# Side-chain swaps in a minibinder against a monooxygenase reductase

The target was the reductase component of 4-hydroxyphenylacetate 3-monooxygenase from Thermaceae.

Target sequence: MKEAFKEALARFASGVTVVAARLGEEERGMTATAFMSLSLEPPLVALAVSERAKLLPVLEGAGAFTVSLLREGQEAVSEHFAGRPKEGIALEEGRVKGALAVLRCRLHALYPGGDHRIVVGLVEEVELGEEGPPLVYFQRGYRRLVWPS

Starting binder sequence: SGRTAEELEARKDEVRRPLGLALIAYLKVERDDEGIRRRLRALMAEMRELLRELEEAAKDDPEFAEQVALLRNNAEHTFGRVEDRIAELAAAQ

Here is the predicted structure of the unmutated complex.
Amino acid sequence: MKEAFKEALARFASGVTVVAARLGEEERGMTATAFMSLSLEPPLVALAVSERAKLLPVLEGAGAFTVSLLREGQEAVSEHFAGRPKEGIALEEGRVKGALAVLRCRLHALYPGGDHRIVVGLVEEVELGEEGPPLVYFQRGYRRLVWPS
Amino acid sequence: SGRTAEELEARKDEVRRPLGLALIAYLKVERDDEGIRRRLRALMAEMRELLRELEEAAKDDPEFAEQVALLRNNAEHTFGRVEDRIAELAAAQ
């Protein structure tokens, strides 16, 4: 059951995000693919964060967080915040510089979700970066999006 | 409108912030320690007391009461995580 479930989820293509928060001197970022828009009015997003993630107490205590929607070419950023450190990668102004978009959120609600916490954010600010293709994750690997002409 | 969004967030932060900081620190602990357990349980008791105060303050304000109920639910979930971690460290002894 567990292996089949993981395989099914791997067949669901997604964008890639980095979720970040700061509480006092502690700043954390975490790569996340379990992200969705939730509501337009009010503007809400939702994401799943492991109960064991070091980000979670930072995000919870801060009451605020960012979501950076990664662009094609930001694979190293994704790897770094997924726990595979890469040199020269850091958050800047609380988010990933050069992302396709950044959502700055106030923590709206937290709900239990098994071994994850469902994090709901109220979007208070949107930064749009340069247009371009997204970073895509599918079948446990990064993929390129091909546009039909 | 008696309360601002900023005032409401500040009241919730009185619970969220200390719990977040305590959990961050406790996740770095590798050994069960009676002093640490006592401090964490004392903090959780203090946060429960503050939650009771907020619940009383909110009883005649339905929107505030909703926010406090959600805060209570989230805090109790975090309390459970802290107790689970304490038990986990104790079992490793």
């Amino acid at each position: 059951m567990k292996e089949a479930f993981k395989e099914a989820l791997a067949r669901f293509a997604s964008g890639v995000t980095v979720v970040a928060a700061r509480l006092g001197e502690e700043e954390r970022g975490m790569t996340a693919t379990a992200f969705m828009s939730l509501s337009l009015e009010p503007p809400l997003v939702a994401l799943a964060v492991s109960e064991r993630a070091k980000l979670l107490p930072v995000l919870e205590g801060a009451g605020a967080f960012t979501v950076s929607l990664l662009r094609e070419g930001q694979e190293a950023v994704s790897e770094h915040f997924a726990g595979r450190p890469k040199e020269g990668i850091a958050l800047e102004e609380g988010r990933v510089k050069g992302a396709l978009a950044v959502l700055r959120c106030r923590l709206h609600a937290l709900y239990p979700g098994g071994d994850h916490r469902i994090v709901v954010g109220l979007v208070e600010e949107v930064e749009l970066g340069e247009e371009g293709p997204p970073l895509v994750y599918f079948q446990r690997g990064y993929r390129r999006l091909v546009w039909p002409s | 409108s008696g309360r601002t969004a900023e005032e409401l967030e500040a009241r919730k932060d009185e619970v969220r912030r200390p719990l977040g900081l305590a959990l961050i620190a406790y996740l770095k602990v590798e050994r069960d320690d009676e002093g640490i357990r006592r401090r964490l349980r004392a903090l959780m008791a203090e946060m429960r007391e503050l939650l009771r105060e907020l619940e009383e303050a909110a009883k005649d304000d339905p929107e505030f009461a909703e926010q406090v109920a959600l805060l209570r639910n989230n805090a109790e979930h975090t309390f459970g995580r802290v107790e689970d971690r304490i038990a986990e460290l104790a079992a490793a002894q």

Every structure and binding outcome here was computed rather than measured.

## Thr78→Ile

The first mutant, Thr78→Ile in the binder's third helix, left predicted affinity about the same. Threonine had hydrogen-bonded to target Glu60, whereas isoleucine, which has no hydroxyl, simply rested against it. Nearby, binder Arg81 lost its packing and salt bridge with target Glu51. The starting design remained the parent.

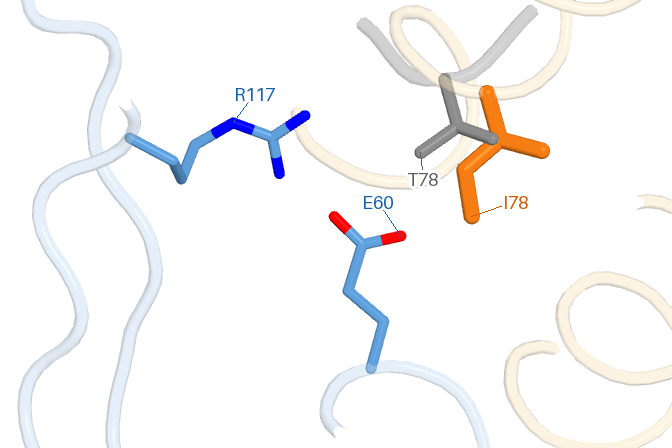
Thr78→Ile near target Glu60 and Arg117, with the old side chain gray, the new one orange and target residues blue. The close-ups each come from a single predicted structure, whose polar contacts are dashed; a bond that most other predictions lack is treated as absent in the text.

## Leu21→Met/Glu88→Asp

Leu21→Met/Glu88→Asp made no appreciable difference to predicted affinity. In the first helix, methionine lay against target Leu23 as leucine had, one hydrophobic side chain standing in for another. In the third, Glu88 had only grazed target Arg52, and the shorter aspartate made no lasting contact. Neither swap was kept.

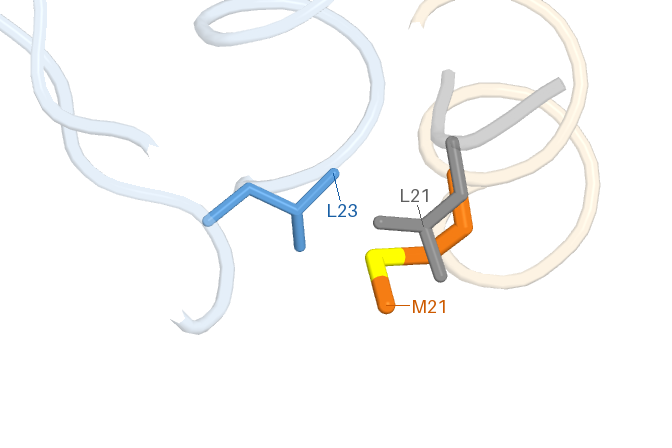
Leu21→Met beside target Leu23.

## Pro18→Glu

With Pro18→Glu in the first helix, predicted affinity was higher, and this mutant became the parent. Neither residue touched the target steadily, so the effect was probably indirect. Proline lacks the backbone NH that a helix uses for hydrogen bonding, and replacing it may have let this stretch settle differently. Binder Arg16 gained a hydrogen bond to the backbone of target Gly61, although binder Glu9, Asn74 and Arg81 each lost some packing.

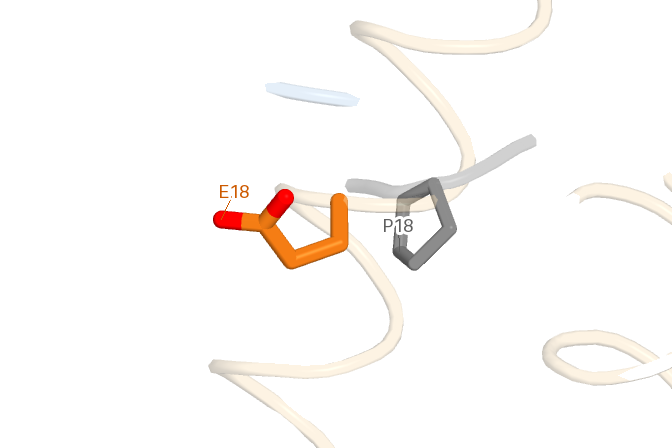
Pro18→Glu, with no target residue close enough to draw.

## Arg81→Leu

Arg81→Leu, in the third helix, was expected to hurt binding and was dropped. Arginine had formed a salt bridge with target Glu51, hydrogen-bonded to its backbone and leaned on target Leu56, though it also sat near the like charge of target Arg117. Leucine only brushed Glu51 and Arg117. Farther off, binder Asn74 regained contact with target Leu110, while binder Leu70 lost target Ala109.

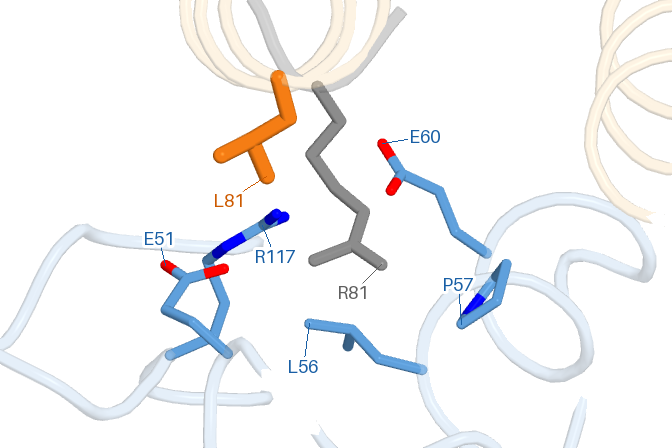
Arg81→Leu among target Glu51, Leu56, Pro57, Glu60 and Arg117.

## Gly20→Val

Predicted affinity was far lower for Gly20→Val, and the parent stood. This first-helix glycine had lightly touched target Leu23 and Gly61. The mutant could not be placed reliably on the target, so its contacts were unknown. A reasonable inference is that the helix passed too close to the target here to accommodate a side chain.

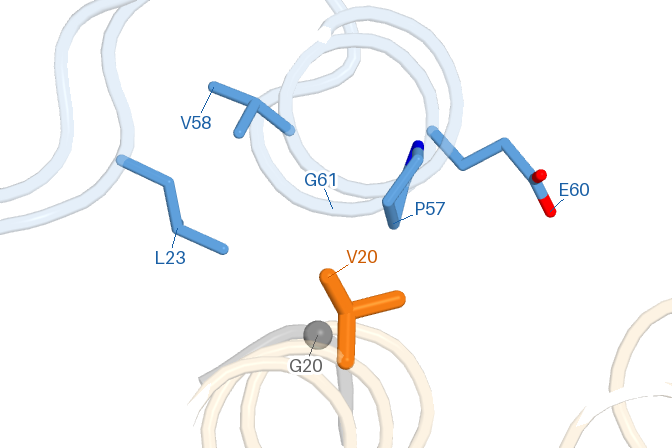
Gly20→Val with target Leu23, Pro57, Val58, Glu60 and Gly61.

## Arg16→Lys

Arg16→Lys, in the first helix, lowered predicted affinity and was not kept. Lysine preserved the positive charge but lost the hydrogen bond to the backbone of target Gly61, merely skimming that residue and Glu60. Binder Leu70 also lost target Ala109, and binder Arg81 its salt bridge to target Glu51. Charge alone apparently could not replace arginine's long reach and flat, hydrogen-bonding guanidinium group.

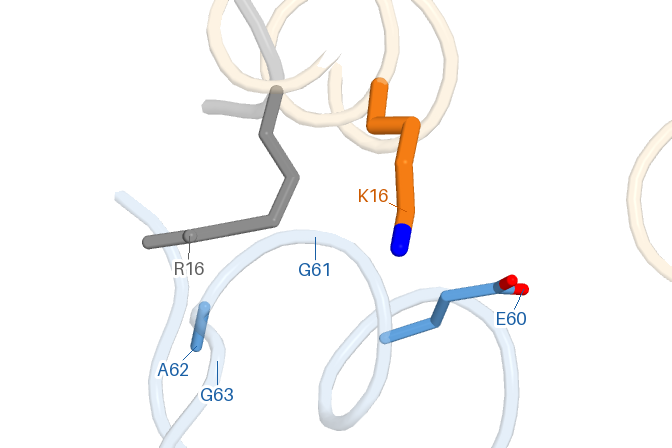
Arg16→Lys alongside target Glu60, Gly61, Ala62 and Gly63.

## Leu21→Arg/Lys28→His

The first-helix pair Leu21→Arg/Lys28→His was expected to hurt, so the parent stayed. Arginine maintained the contact with target Leu23, and binder Arg16 gained a hydrogen bond to the backbone of target Glu60. Histidine, shorter than lysine and mostly uncharged, gave up the salt bridge to target Glu26. That loss was a plausible cause, but this mutant alone could not separate the swaps.

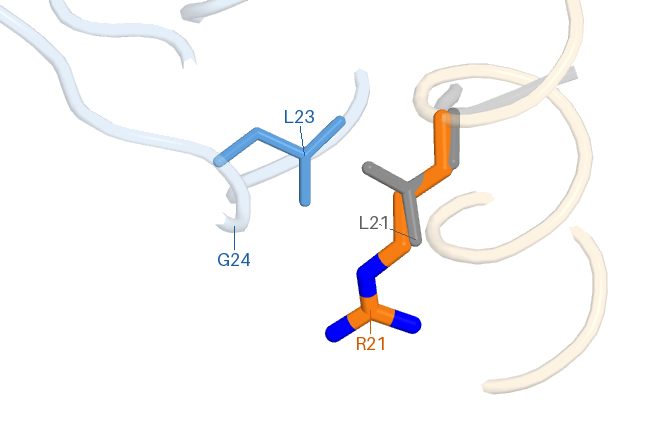
Leu21→Arg next to target Leu23 and Gly24.

## Arg16→His

Arg16→His gave lower predicted affinity and was discarded. Histidine hydrogen-bonded to the target backbone at Glu60 instead of Gly61. As with lysine, binder Leu70 lost target Ala109 and binder Arg81 lost its bridge to target Glu51. The repeated pattern suggested that Arg16 helped to position the whole binder, including its third helix.

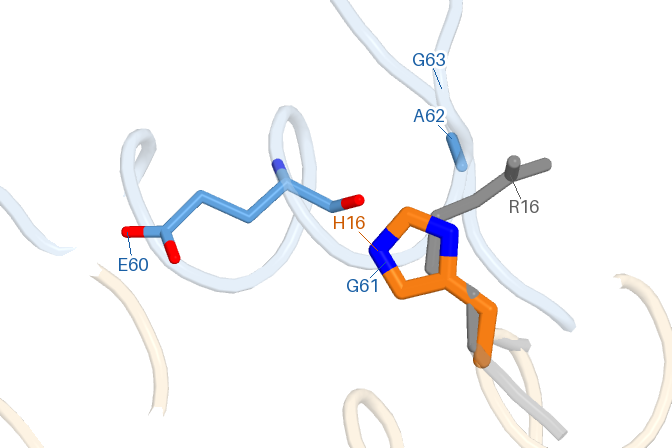
Arg16→His near target Glu60, Gly61, Ala62 and Gly63.

## Leu21→Arg

On its own, Leu21→Arg left predicted affinity essentially unchanged and was not adopted. Arginine still lay against target Leu23, presumably using the hydrocarbon part of its side chain, and binder Asn74 picked up target Leu110. This result pointed to Lys28→His, with its lost salt bridge, as the likely liability in the earlier pair.

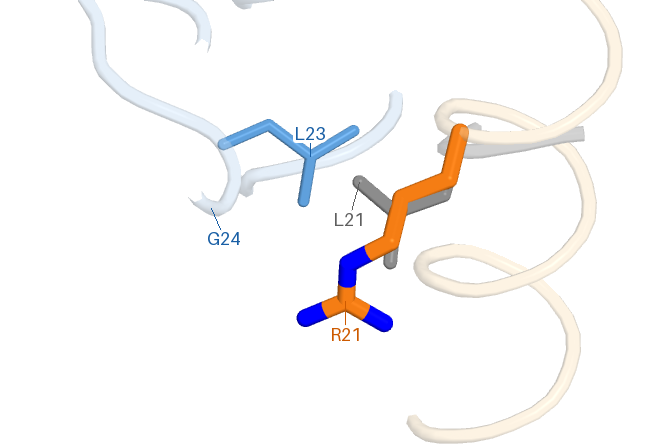
Leu21→Arg with target Leu23 and Gly24.

## Leu40→Ala/His77→Ser

Predicted affinity fell with Leu40→Ala/His77→Ser, and both swaps were dropped. In the third helix, His77 had rested on target Pro112, whereas serine hydrogen-bonded to target Arg117. Binder Arg16 lost its bond to target Gly61. Position 40, in the second helix, had no steady target contact before or after, but shrinking it might have loosened the binder's own fold. Either swap could have been responsible.

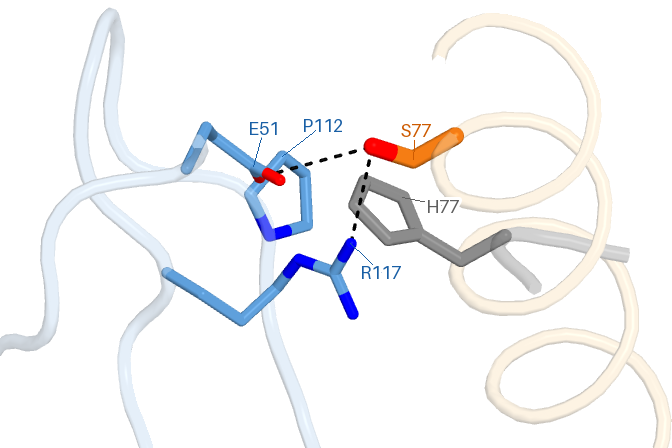
His77→Ser among target Glu51, Pro112 and Arg117.

## Leu27→Ser/Leu70→Phe

Leu27→Ser/Leu70→Phe was expected to hurt binding and did not replace the parent. In the first helix, the small, polar serine lost leucine's contact with target Pro57. In the third, phenylalanine met target Tyr111 instead of His108 and Ala109. Binder Arg16 and Arg81 both lost hydrogen bonds to the target backbone, despite some new packing by binder Asn74 and Arg81. With two hydrophobic contacts altered together, neither swap could be singled out.

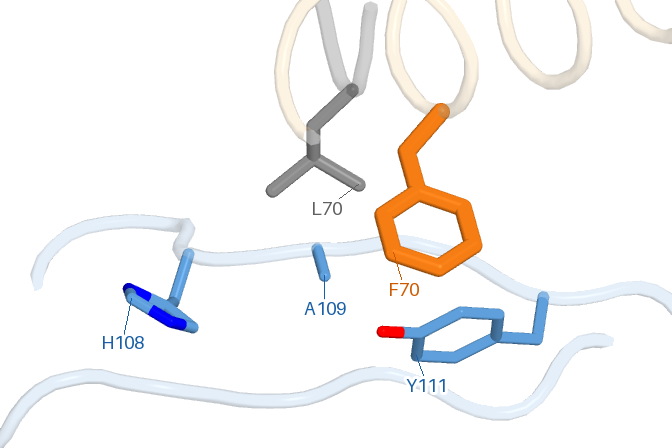
Leu70→Phe by target His108, Ala109 and Tyr111.

## Arg81→Val

For Arg81→Val, predicted affinity was about level with the parent, which was retained. Like leucine, valine gave up arginine's bonds to target Glu51 and its packing against target Leu56. This time binder Arg16 gained a bond to the backbone of target Glu60, while binder Leu27 lost target Pro57. Losing arginine's contacts was therefore not always costly, and the contacts did not clearly explain why valine fared better than leucine.

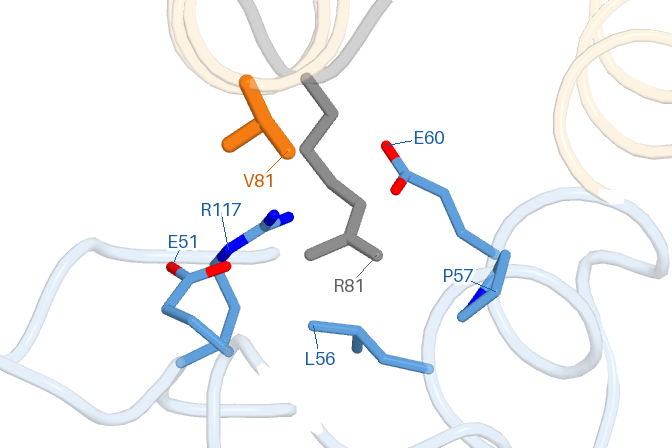
Arg81→Val among target Glu51, Leu56, Pro57, Glu60 and Arg117.

## His77→Asp

His77→Asp was expected neither to help nor to hurt, and was left behind. Histidine's packing against target Pro112 dwindled to a light touch, and aspartate formed no salt bridge with nearby target Arg117. Binder Arg81 also lost its hydrogen bond to the backbone of target Glu51. This parent seemed to depend little on histidine here.

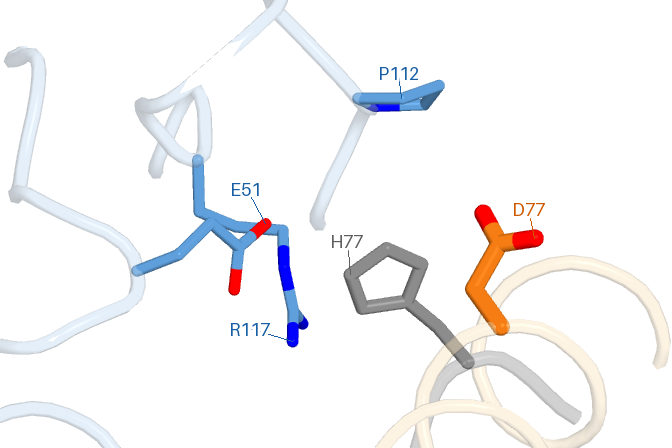
His77→Asp near target Glu51, Pro112 and Arg117.

## Thr78→Ile on the Glu18 parent

Made on the parent carrying Glu18, Thr78→Ile gave far higher predicted affinity and was carried forward. Isoleucine again lay against target Glu60 without threonine's hydrogen bond, but the surroundings responded differently. Binder Arg81 gained a salt bridge to Glu60, binder Asn74 a hydrogen bond to the backbone of target His108, and binder Arg16 a contact with target Gly63. Binder Leu70 lost target Ala109.

Removing the hydroxyl may have freed Glu60 to pair with arginine, in a pose that Pro18→Glu had made accessible. The same swap had been neutral in the starting design, so its value depended on the parent.

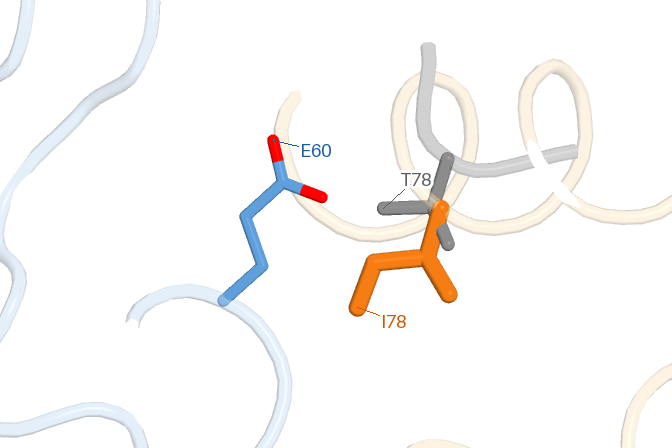
Thr78→Ile beside target Glu60.

## His77→Arg

His77→Arg sharply lowered predicted affinity and was rejected. In the new parent, histidine packed against target Leu110 and Arg117, hydrogen-bonding to the backbone of the first and to the side chain of the second. Arginine touched target Pro112 and Arg117 but made neither bond, and it placed a positive charge beside Arg117. Lost bonds and repulsion probably both contributed.

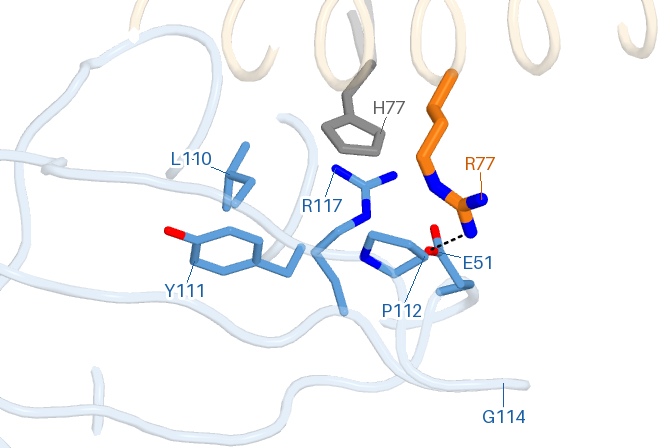
His77→Arg with target Leu110, Tyr111, Pro112 and Arg117.

## Asn74→Tyr/Arg81→Val

Asn74→Tyr/Arg81→Val, both in the third helix, was expected to hurt greatly, and the parent stood. No trustworthy arrangement of the complex emerged. Asparagine had hydrogen-bonded to the backbone of target His108 and Leu110, a close fit that bulky tyrosine would be unlikely to reproduce. Valine had been tolerated earlier, but that was before binder Arg81 bridged to target Glu60, so tyrosine could not take all the blame.

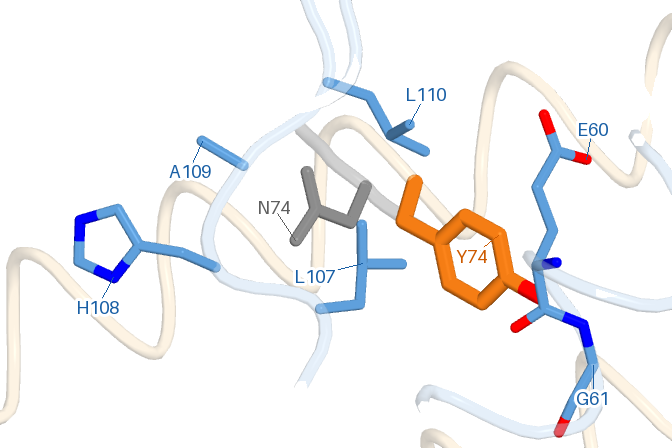
Asn74→Tyr laid onto the parent's pose, with target Glu60, Gly61 and Leu107 through Leu110.

## Lys12→Gln/Gln67→Arg

Predicted affinity rose with Lys12→Gln/Gln67→Arg, and this mutant became the parent. Neither binder position made steady contact with the target before or after, and together the swaps left the net charge unchanged. The contacts did not explain the gain, and neither swap was tested alone.

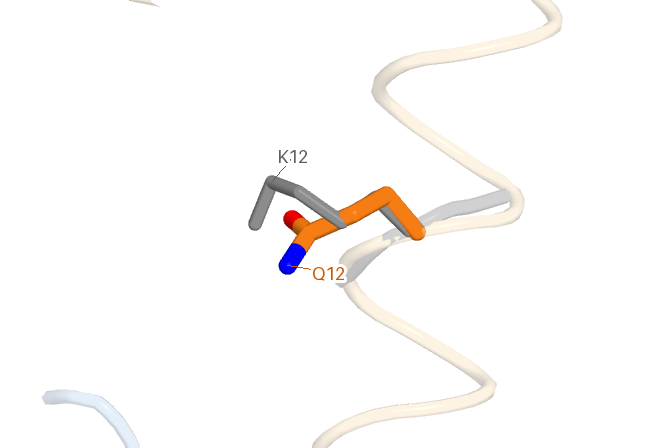
Lys12→Gln, with no target residue near enough to show.

## Gly20→Ser

Gly20→Ser had far lower predicted affinity and was not kept. Serine grazed target Pro57 and Glu60 as well as glycine's neighbours, target Leu23 and Gly61, without forming a hydrogen bond. Binder Arg16 lost its packing against Gly61 and its bond to the backbone of target Ala62, while binder Ile24 traded target Leu23 for Pro57. Since both a small polar residue and hydrophobic valine fared poorly, lack of room was the likeliest explanation.

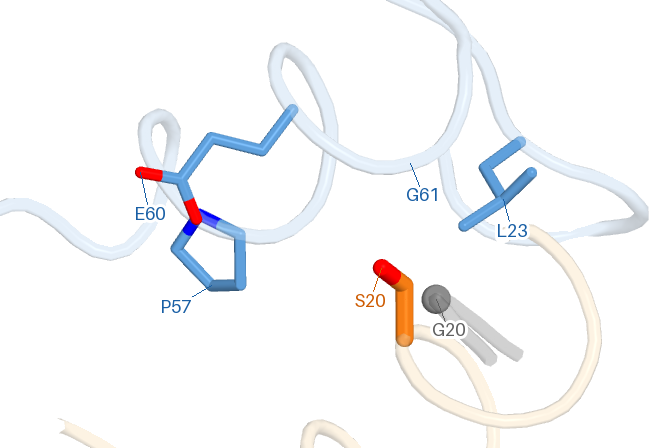
Gly20→Ser with target Leu23, Pro57, Glu60 and Gly61.

## The final design and what the target favors

The best design carried Lys12→Gln/Pro18→Glu/Gln67→Arg/Thr78→Ile. Its predicted affinity was far higher than the starting design's, and its interface was modelled with confidence.

Final binder sequence: SGRTAEELEARQDEVRRELGLALIAYLKVERDDEGIRRRLRALMAEMRELLRELEEAAKDDPEFAERVALLRNNAEHIFGRVEDRIAELAAAQ

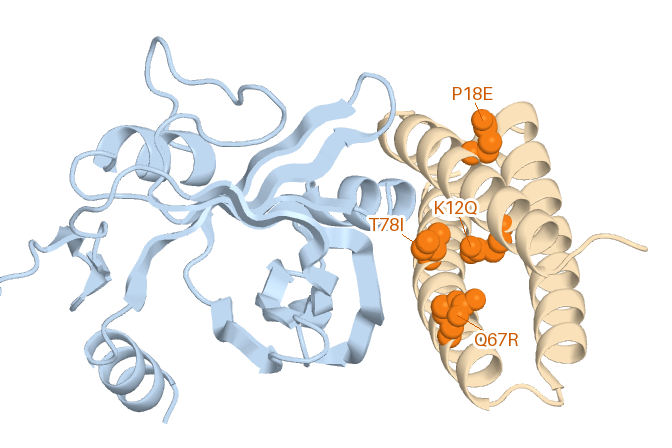
The final complex, with the target pale blue, the binder pale orange and side chains that differ from the start as orange spheres.

On the binder's first helix, the predictions favor glycine at 20 and arginine at 16, which bonded to the backbone of target Gly61 and Ala62. They probably also favor lysine at 28, opposite target Glu26. Binder Arg17, Leu21, Ile24 and Leu27 covered the hydrophobic patch of target Leu23, Pro57 and Val58, with position 21 also accepting methionine or arginine.

On the third helix, they favor isoleucine over threonine at 78, at least once Glu18 has replaced the binder's proline. Binder Asn73, Asn74 and His77 supplied polar groups for the backbone of the target strand at His108 and Leu110, with binder Leu70 packed alongside. Binder Arg81 bridged target Glu51 and Glu60, although an earlier parent tolerated valine there.

The predictions argue against adding a side chain at binder position 20, using lysine or histidine at 16, placing leucine at 81, or putting a positive charge at 77 beside target Arg117. Evidence against aromatic residues at 70 and 74, or serine at 27, is weaker because it came only from paired swaps.